How does a small helical protein hold on to a surface made of loops, where aromatic rings lie among polar side chains and backbone groups? It must cover the rings while replacing any hydrogen bonds to water that it takes away. The target here is plastocyanin from Pyrinomonas, and the binder is a 68-residue minibinder. All structures are modelled, and every effect on binding comes from a computed interface score rather than an experiment.

Target sequence: MNFKLSLASLMLMVSMTAAAMPVQKAPRKKRRTLVANVAMTNFEFKPKELHVKAGTTVVWTDEEGTHQVTSDDGRSFSSPTLNPGQTFRHRFTKTGRYPYYCSFHGGKGGSGMSGVIIVER

Starting binder: NELLKEIAAILKEIAPALSPLYFAAKEEEEKNPGSEKGKVYEEIAKILKELINYAIELYQKVEKELAQ

Modelled complex:
């Protein structure tokens, strides 16, 4: 049996193990991690109107009460029921106006507990 | 079961039915600061908020029971 082949295999294994170390950068190539926050408390979204760049992830955090995040159009985004401490996240990639409401405390067209995400270039 | 499904459907509708009244009462309270009329609307808004919150809590309990 060739002892030299065994040694070469060991060095290759060590080399591959070192090459498998995590890359310096985060898994995402995009360094612009755009996150914006909306709080849900006292029957309102804060802020009510939020301007973000395309590619932004909006994070709704329930701080008080039981809420839902439902887009007016019924298709762009819809959360499950949220309780205090829970979050809902949605990434906005297309520019436009995205009105939404809490299905418990608001309604379409800016009624009651409602808000709008305005997505810009 | 069918009864719990019917109860859940009704409970789910209570909050969106009362919420417009809550917001209307808050608006009237703010229009009438420090008056007897404003105090009445403050009490109405307080009661409506409690009813809305309780209806949602009960809805969640019924939904949990249905999900086993």
């Amino acid at each position: 049996m060739n002892f030299k082949l065994s040694l070469a295999s060991l060095m290759l294994m060590v080399s591959m193990t070192a090459a498998a170390m995590p890359v310096q950068k985060a898994p995402r190539k995009k360094r612009r991690t755009l996150v914006a926050n909306v709080a849900m408390t006292n029957f309102e979204f804060k802020p009510k109107e939020l301007h973000v760049k395309a590619g932004t992830t909006v994070v709704w955090t329930d701080e008080e009460g039981t809420h839902q995040v439902t887009s007016d159009d019924g298709r762009s985004f819809s959360s499950p029921t949220l309780n205090p401490g829970q979050t809902f996240r949605h990434r906005f990639t297309k520019t436009g106006r995205y009105p939404y409401y809490c299905s418990f405390h608001g309604g379409k067209g800016g009624s009651g507990m409602s808000g709008v995400i305005i997505v810009e270039r | 079961n069918e009864l719990l499904k019917e109860i859940a459907a009704i409970l789910k509708e209570i909050a969106p039915a009362l919420s417009p009244l809550y917001f209307a009462a808050k608006e009237e309270e703010e229009k009438n600061p420090g008056s007897e009329k404003g105090k009445v609307y403050e009490e109405i808004a307080k009661i409506l908020k409690e009813l809305i919150n309780y209806a949602i809590e009960l809805y969640q309990k019924v939904e949990k029971e249905l999900a086993q």

On the binder's first helix, A15 touches the target's F104, while S19 hydrogen-bonds to that residue's backbone and rests on H105. Binder Y22 and F23 meet target F43, with F23 also reaching G112 and M113. On the second helix, K49 and I52 lie against target F43, and K49 hydrogen-bonds to N42. Binder I56 sits on target T66, F104 and H105, Y59 leans on F104, and Q60 hydrogen-bonds to T66 and N83.

Each candidate is made from, and compared with, the template, meaning the best design so far. Edits always name binder residues, and the partners they contact belong to the target.

## Candidate 1

What does F23S/K49H do to the starting design? It scores about level, so the template stays. The binder adopts a different pose, in which S23 has no steady partner and H49 trades N42 and F43 for a hydrogen bond to S111. The tie therefore does not show that F23 is dispensable in the original pose.

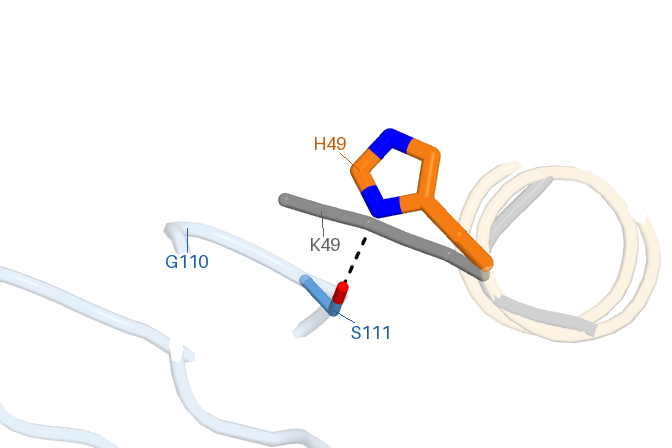
K49H near target G110 and S111, with the old binder overlaid on the new pose; close-ups show old side chains gray, new ones orange and target residues blue. In every panel, a dashed line is a polar contact in that particular model; only those that persist from model to model count as bonds in the text.

## Candidate 2

How does P16K/I56E/E57Q/Q60L fare? It scores far below the template. E56 hydrogen-bonds to T66 and H105 but leaves F104, and L60 can only rest against N83. Binder K12 reaches S103 and F104 as A15 loses F104, while K16 stays marginal and Q57 has no steady contact. Putting a charge into a largely nonpolar contact may cost more than the new bonds repay.

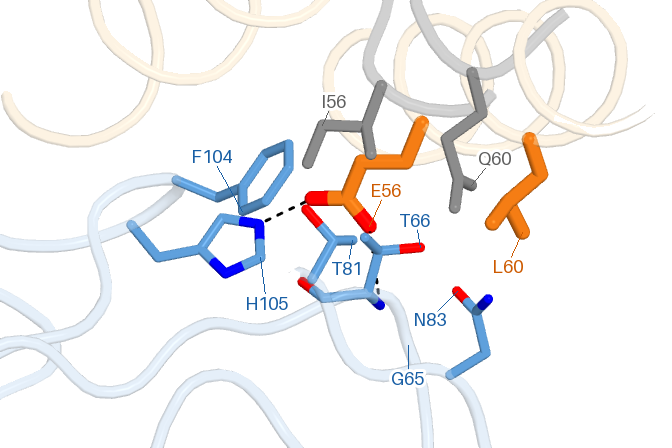
I56E and Q60L with target T66, N83, F104 and H105.

## Candidate 3

Where does F23Q/I52T/Y59F/Q60R rank? Far below the template, with no reliable pose. Positions 23 and 52 both become more polar, which plausibly weakens their cover of target F43. Y59 also loses its hydroxyl and Q60 gives way to a longer, charged side chain, so the cause cannot be singled out.

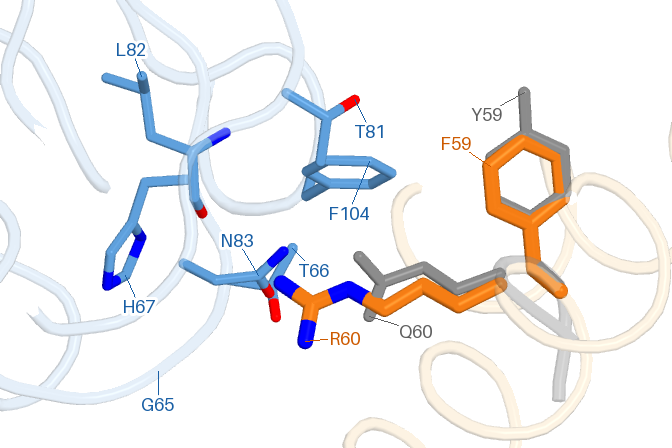
Q60R and Y59F overlaid on the earlier pose, near target T66, N83 and F104.

## Candidate 4

What follows from A15M/P16K/F23R/I56E? The score falls far below the template's. In a shifted pose, R23 bonds to the F43 backbone but leaves G112 and M113, and E56 keeps only T66. Binder S19 loses F104 and H105, and K49 loses N42. New contacts from M15 to H105, K16 to G106 and K12 to S103 and F104 apparently cannot compensate.

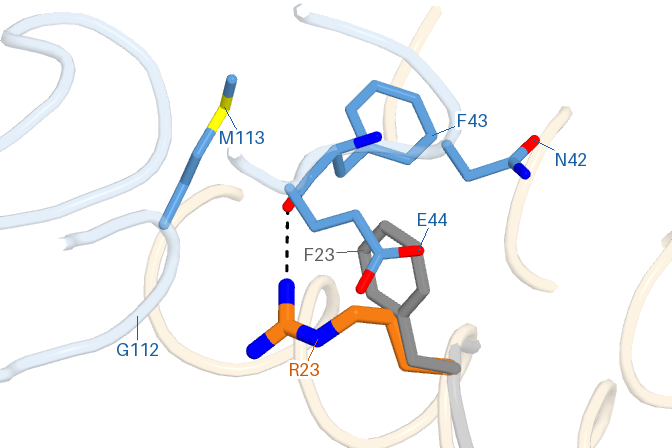
F23R with target F43, E44, G112 and M113, the old binder overlaid on the new pose.

## Candidate 5

How does E13D/P16K/E30K/N53D compare? It scores above the template and replaces it. The edited residues make at most glancing contact, but others move. Binder K12 hydrogen-bonds to S103 and lies on F104, which A15 leaves, and K49 swaps its bond to N42 for a salt bridge with target E64.

K12 has engaged in every candidate with P16K so far, suggesting that removing the helix-distorting proline helps position it. Still, no single edit can claim the gain.

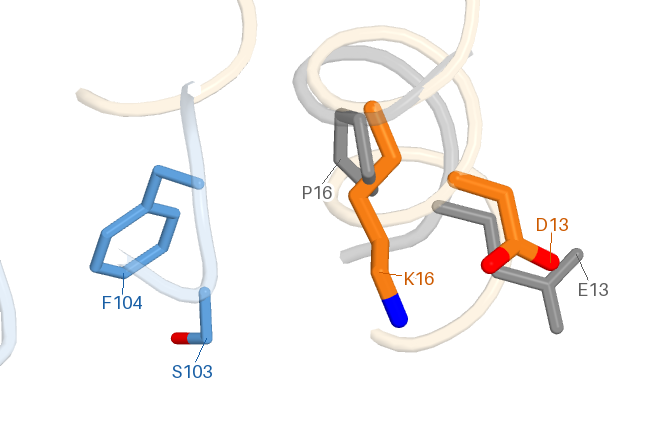
P16K and E13D, with target S103 and F104.

## Candidate 6

What happens with K12E/S19K? It scores far below the new template, and no dependable pose emerges. Glutamate cannot donate the hydrogen bond that K12 can offer S103. Lysine may also be too long for the spot where S19 meets the F104 backbone and H105.

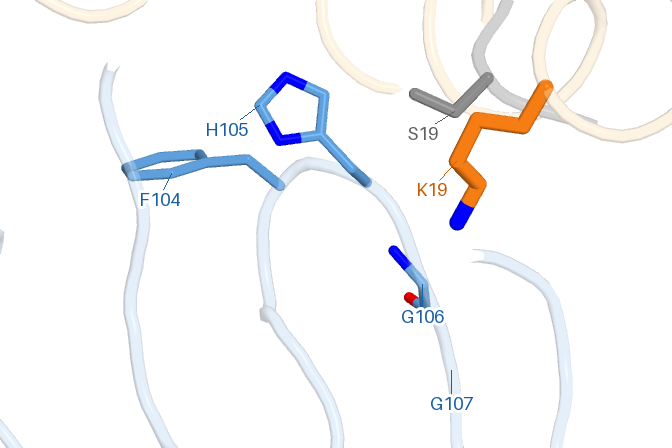
S19K beside target F104, H105 and G106.

## Candidate 7

What is the effect of Y22R/F23R/I56K/Q60N? The candidate lands far below the template, its placement uncertain. Positive charges replace the rings on target F43 and the isoleucine on F104 and H105, probably stripping away nonpolar cover. The shorter N60 may also struggle to reach T66.

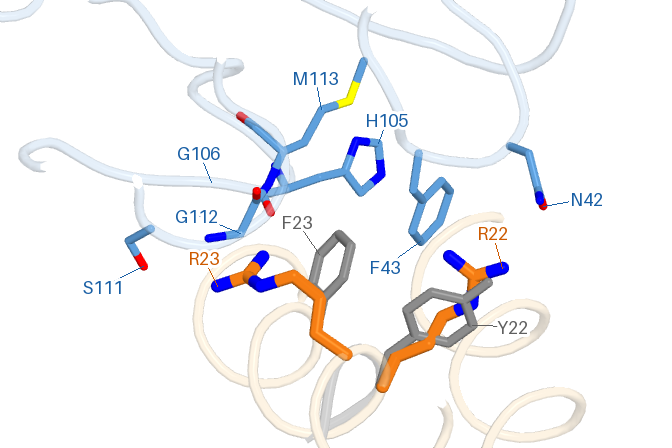
F23R and Y22R overlaid on the earlier pose, near target F43, G112 and M113.

## Candidate 8

How does D53E/I56A score? Far below the template. E53 gains a firmer contact with F43, but the small A56 reaches only T66 and F104, leaving H105. Binder Q60 also loses its bond to T66. The missing bulk at 56 is a likely cause, though E53 may contribute.

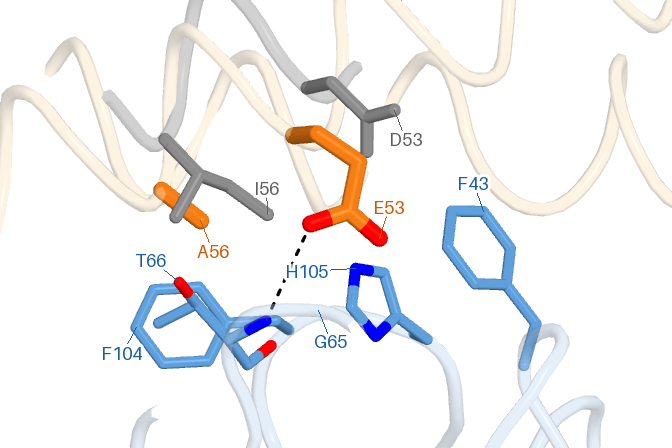
I56A and D53E with target F43, T66, F104 and H105.

## Candidate 9

What comes of K49V/I52S/I56L/Q60E? It scores below the template. V49 touches N42 and F43 but cannot form the salt bridge, L56 misses H105, and E60 only grazes T66. Binder K12 loses its bond to S103, and F23 leaves M113. New hydrogen bonds, from S52 and S19 to H105 and from the K16 backbone to F104, seem only partial compensation.

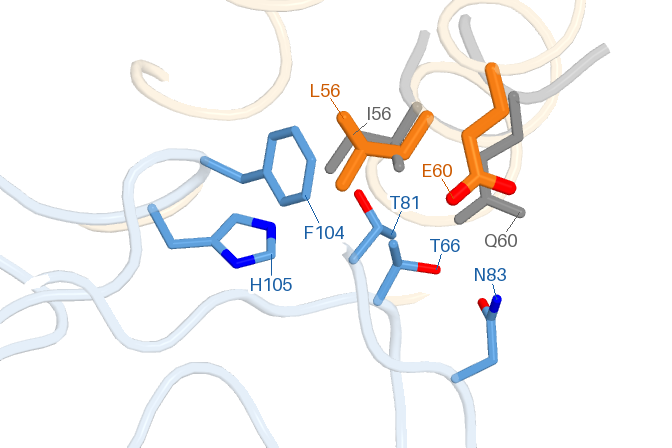
I56L and Q60E with target T66, N83, F104 and H105.

## Candidate 10

Where does K12E/K16E/F23K/Q60L stand? It ranks far below the template and has no trustworthy pose. Both lysines near target S103 and F104 become acids, the ring on F43, G112 and M113 disappears, and leucine cannot hydrogen-bond to T66. Any of these could matter.

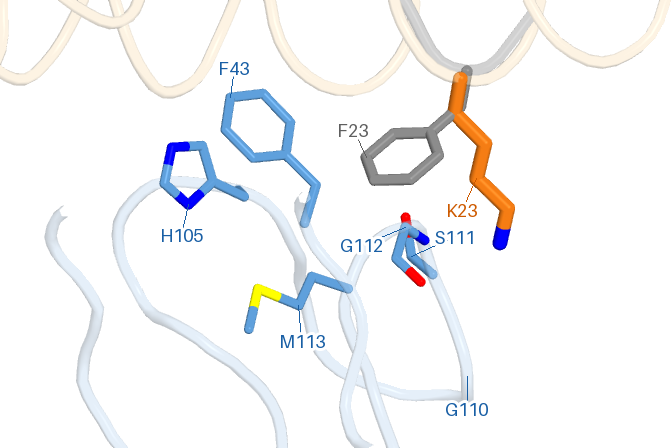
F23K overlaid on the earlier pose, near target F43, G112 and M113.

## Candidate 11

What does K16E/I56F bring? A score far below the template's, without a settled pose. Phenylalanine keeps position 56 nonpolar but may fit poorly among T66, F104 and H105. K16 only brushed the target, yet an acid there could be unwelcome near the backbone carbonyls of the S103 loop.

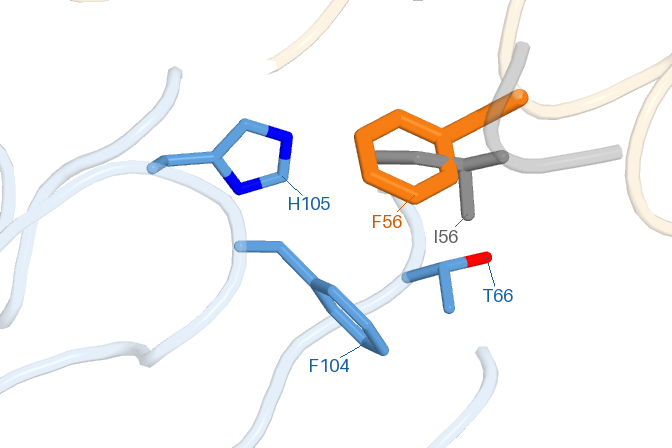
I56F among target T66, F104 and H105.

## Candidate 12

How does K12Y/F23Y/G38A/Q60L perform? It scores far below the template. Y23 keeps the old packing and adds bonds to the F43 and M113 backbones, while binder K16 bonds to those of S103 and G106. However, Y12 reaches only the S103 backbone and leaves F104, and L60 exchanges the T66 bond for contact with T81. A38 has no steady partner. Extra hydrogen bonds alone do not ensure a better score.

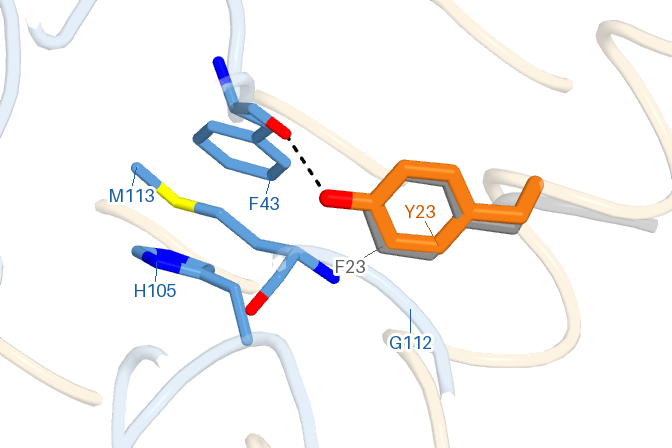
F23Y with target F43, G112 and M113.

## Candidate 13

What about L11Y/V40T/E42K/K64R? This candidate scores above the template and takes its place. None of these binder positions touches the target steadily, before or after, so the contacts do not explain the gain.

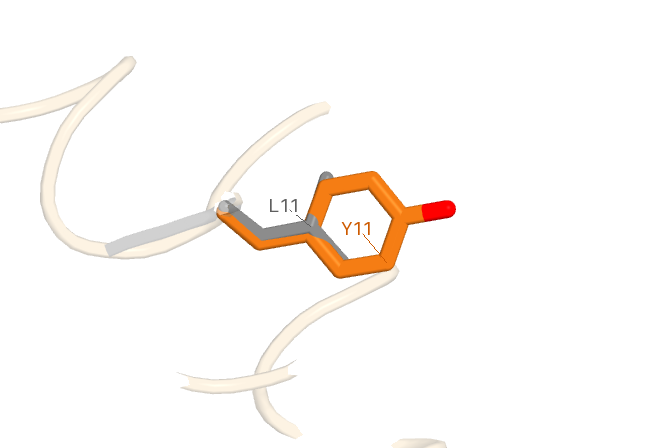
L11Y, with no target residue close enough to be drawn.

## Candidate 14

What results from L3E/K16R? It scores above the template and is carried forward. K16, by now resting on F104, becomes an arginine that keeps this contact and hydrogen-bonds to the S103 backbone. Its guanidinium group suits a carbonyl partner and is the likelier source of the gain, although E3, which makes no steady contact, cannot be excluded.

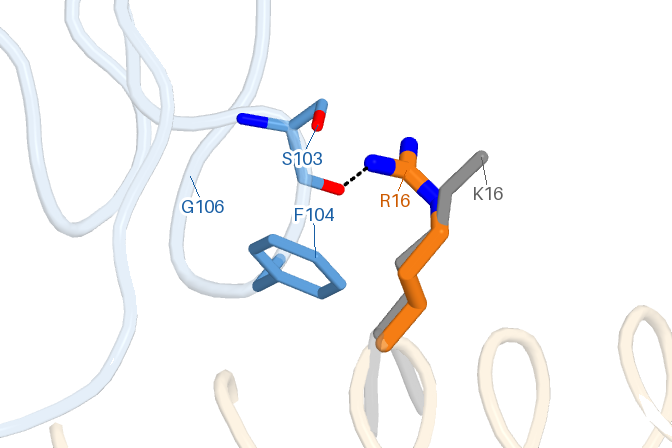
K16R with target S103, F104 and G106.

## Candidate 15

How does K12R/Y22L turn out? It scores far below the template. The pose changes, with R12 moving from S103 and F104 to F43, and position 22 moving from F43 to F104. Preserving charge at one position and hydrophobicity at the other is not enough here, perhaps because shape also matters.

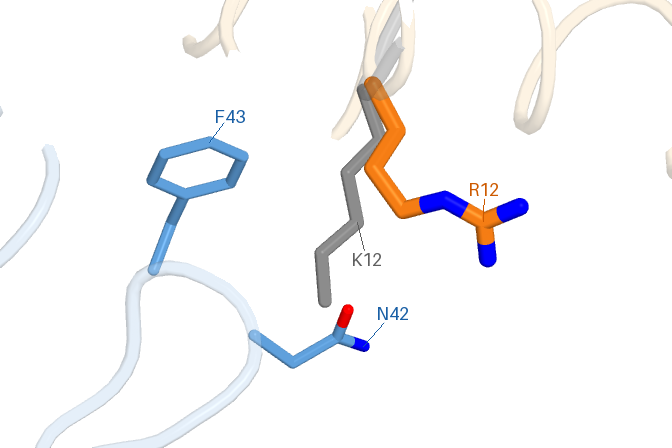
K12R near target N42 and F43, the old binder overlaid on the new pose.

## Candidate 16

What does K12M/I52V/D53F/I56W yield? It falls far below the template, with no convincing pose. F53 removes an acid that sits close to target E64, but M12 lacks lysine's donor for S103, V52 offers F43 less surface, and W56 may crowd T66, F104 and H105.

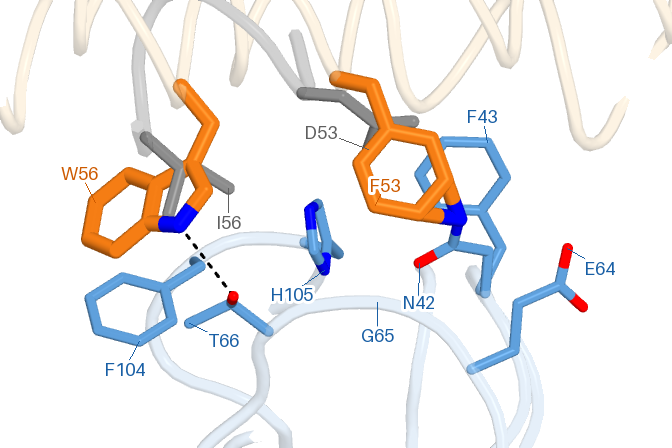
I56W and D53F with target F43, E64, T66, F104 and H105.

## Candidate 17

Where does Y22V/K49Y land? Its score is far below the template's. Both new residues still touch F43, but valine is much smaller than the ring it replaces, and Y49 cannot make the salt bridge to target E64. Either loss could be responsible.

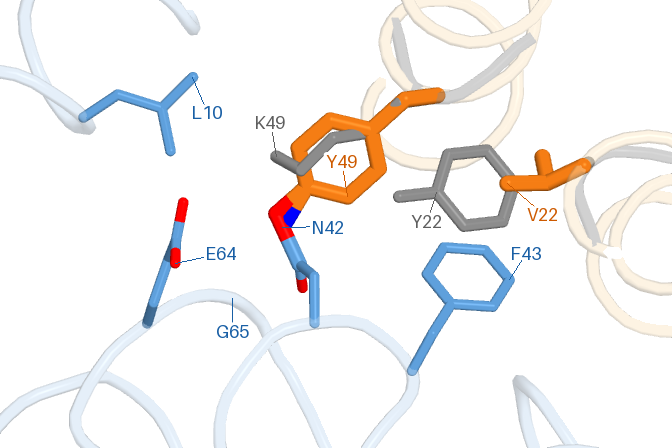
K49Y and Y22V with target N42, F43 and E64, the old binder overlaid on the new pose.

## Candidate 18

How does K12Y/S19D/Y22W/Q60Y rank? It scores far below the template. The binder docks differently: Y12 leaves S103 and F104 for N42, F43 and E64, W22 moves from F43 to F104, and Y60 leaves T66 and N83 for F43, G112 and M113. D19 bonds to H105 instead of the F104 backbone. The new rings find partners, but apparently in a poorer arrangement.

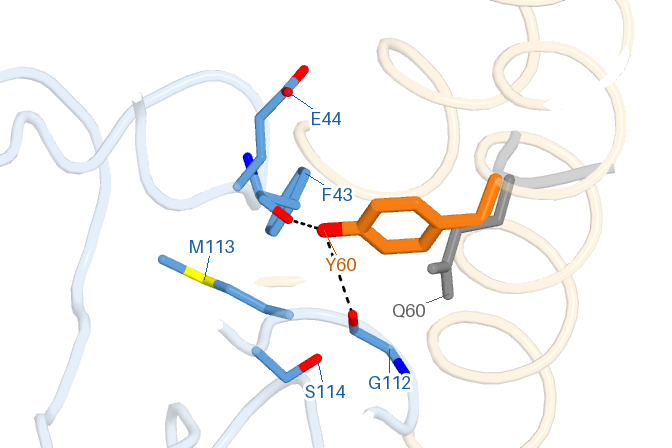
Q60Y with target F43, G112 and M113, the old binder overlaid on the new pose.

## What the predictions favor

The best design is candidate 14, which scores far above the start and has a confidently predicted interface. Relative to the start, it carries L3E/L11Y/E13D/P16R/E30K/V40T/E42K/N53D/K64R.

Final binder: NEELKEIAAIYKDIARALSPLYFAAKEEEKKNPGSEKGKTYKEIAKILKELIDYAIELYQKVERELAQ

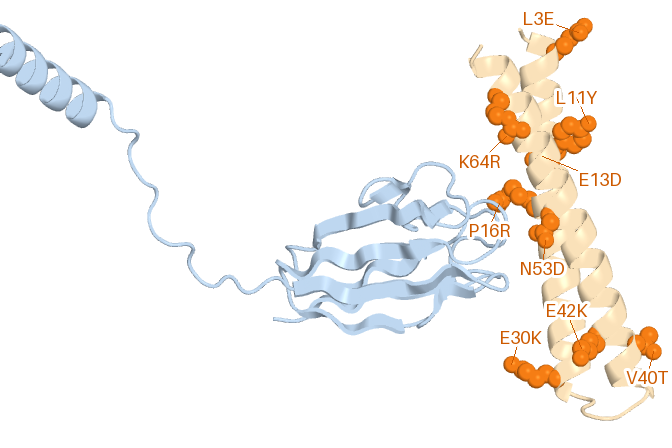
The final complex, with the target pale blue, the binder pale orange and side chains that differ from the start as orange spheres.

Because edits always came in groups, the preference at each position is an inference. The predictions favor nonpolar cover for the target's rings: binder Y22, F23 and I52 around F43, and I56 and Y59 against F104. Isoleucine at 56 also spans T66 and H105, and every candidate that replaced it, whether with a smaller, larger, charged or differently branched residue, scored below its template.

Around this core, the models favor well-placed polar groups. These are binder K12 and R16 for target S103, with both also resting on F104; a small S19 for the F104 backbone; K49 for target E64; and a neutral Q60 for T66 and N83. Binder D53 remains close to the like-charged E64, so its presence is no evidence that an acid is ideal there.

The predictions argue against acids at 12 and 16, charges at 22, 23 and 56, and giving up the established packing for additional hydrogen bonds. Every improvement left the residues covering target F43, along with binder I56, Y59 and Q60, unchanged.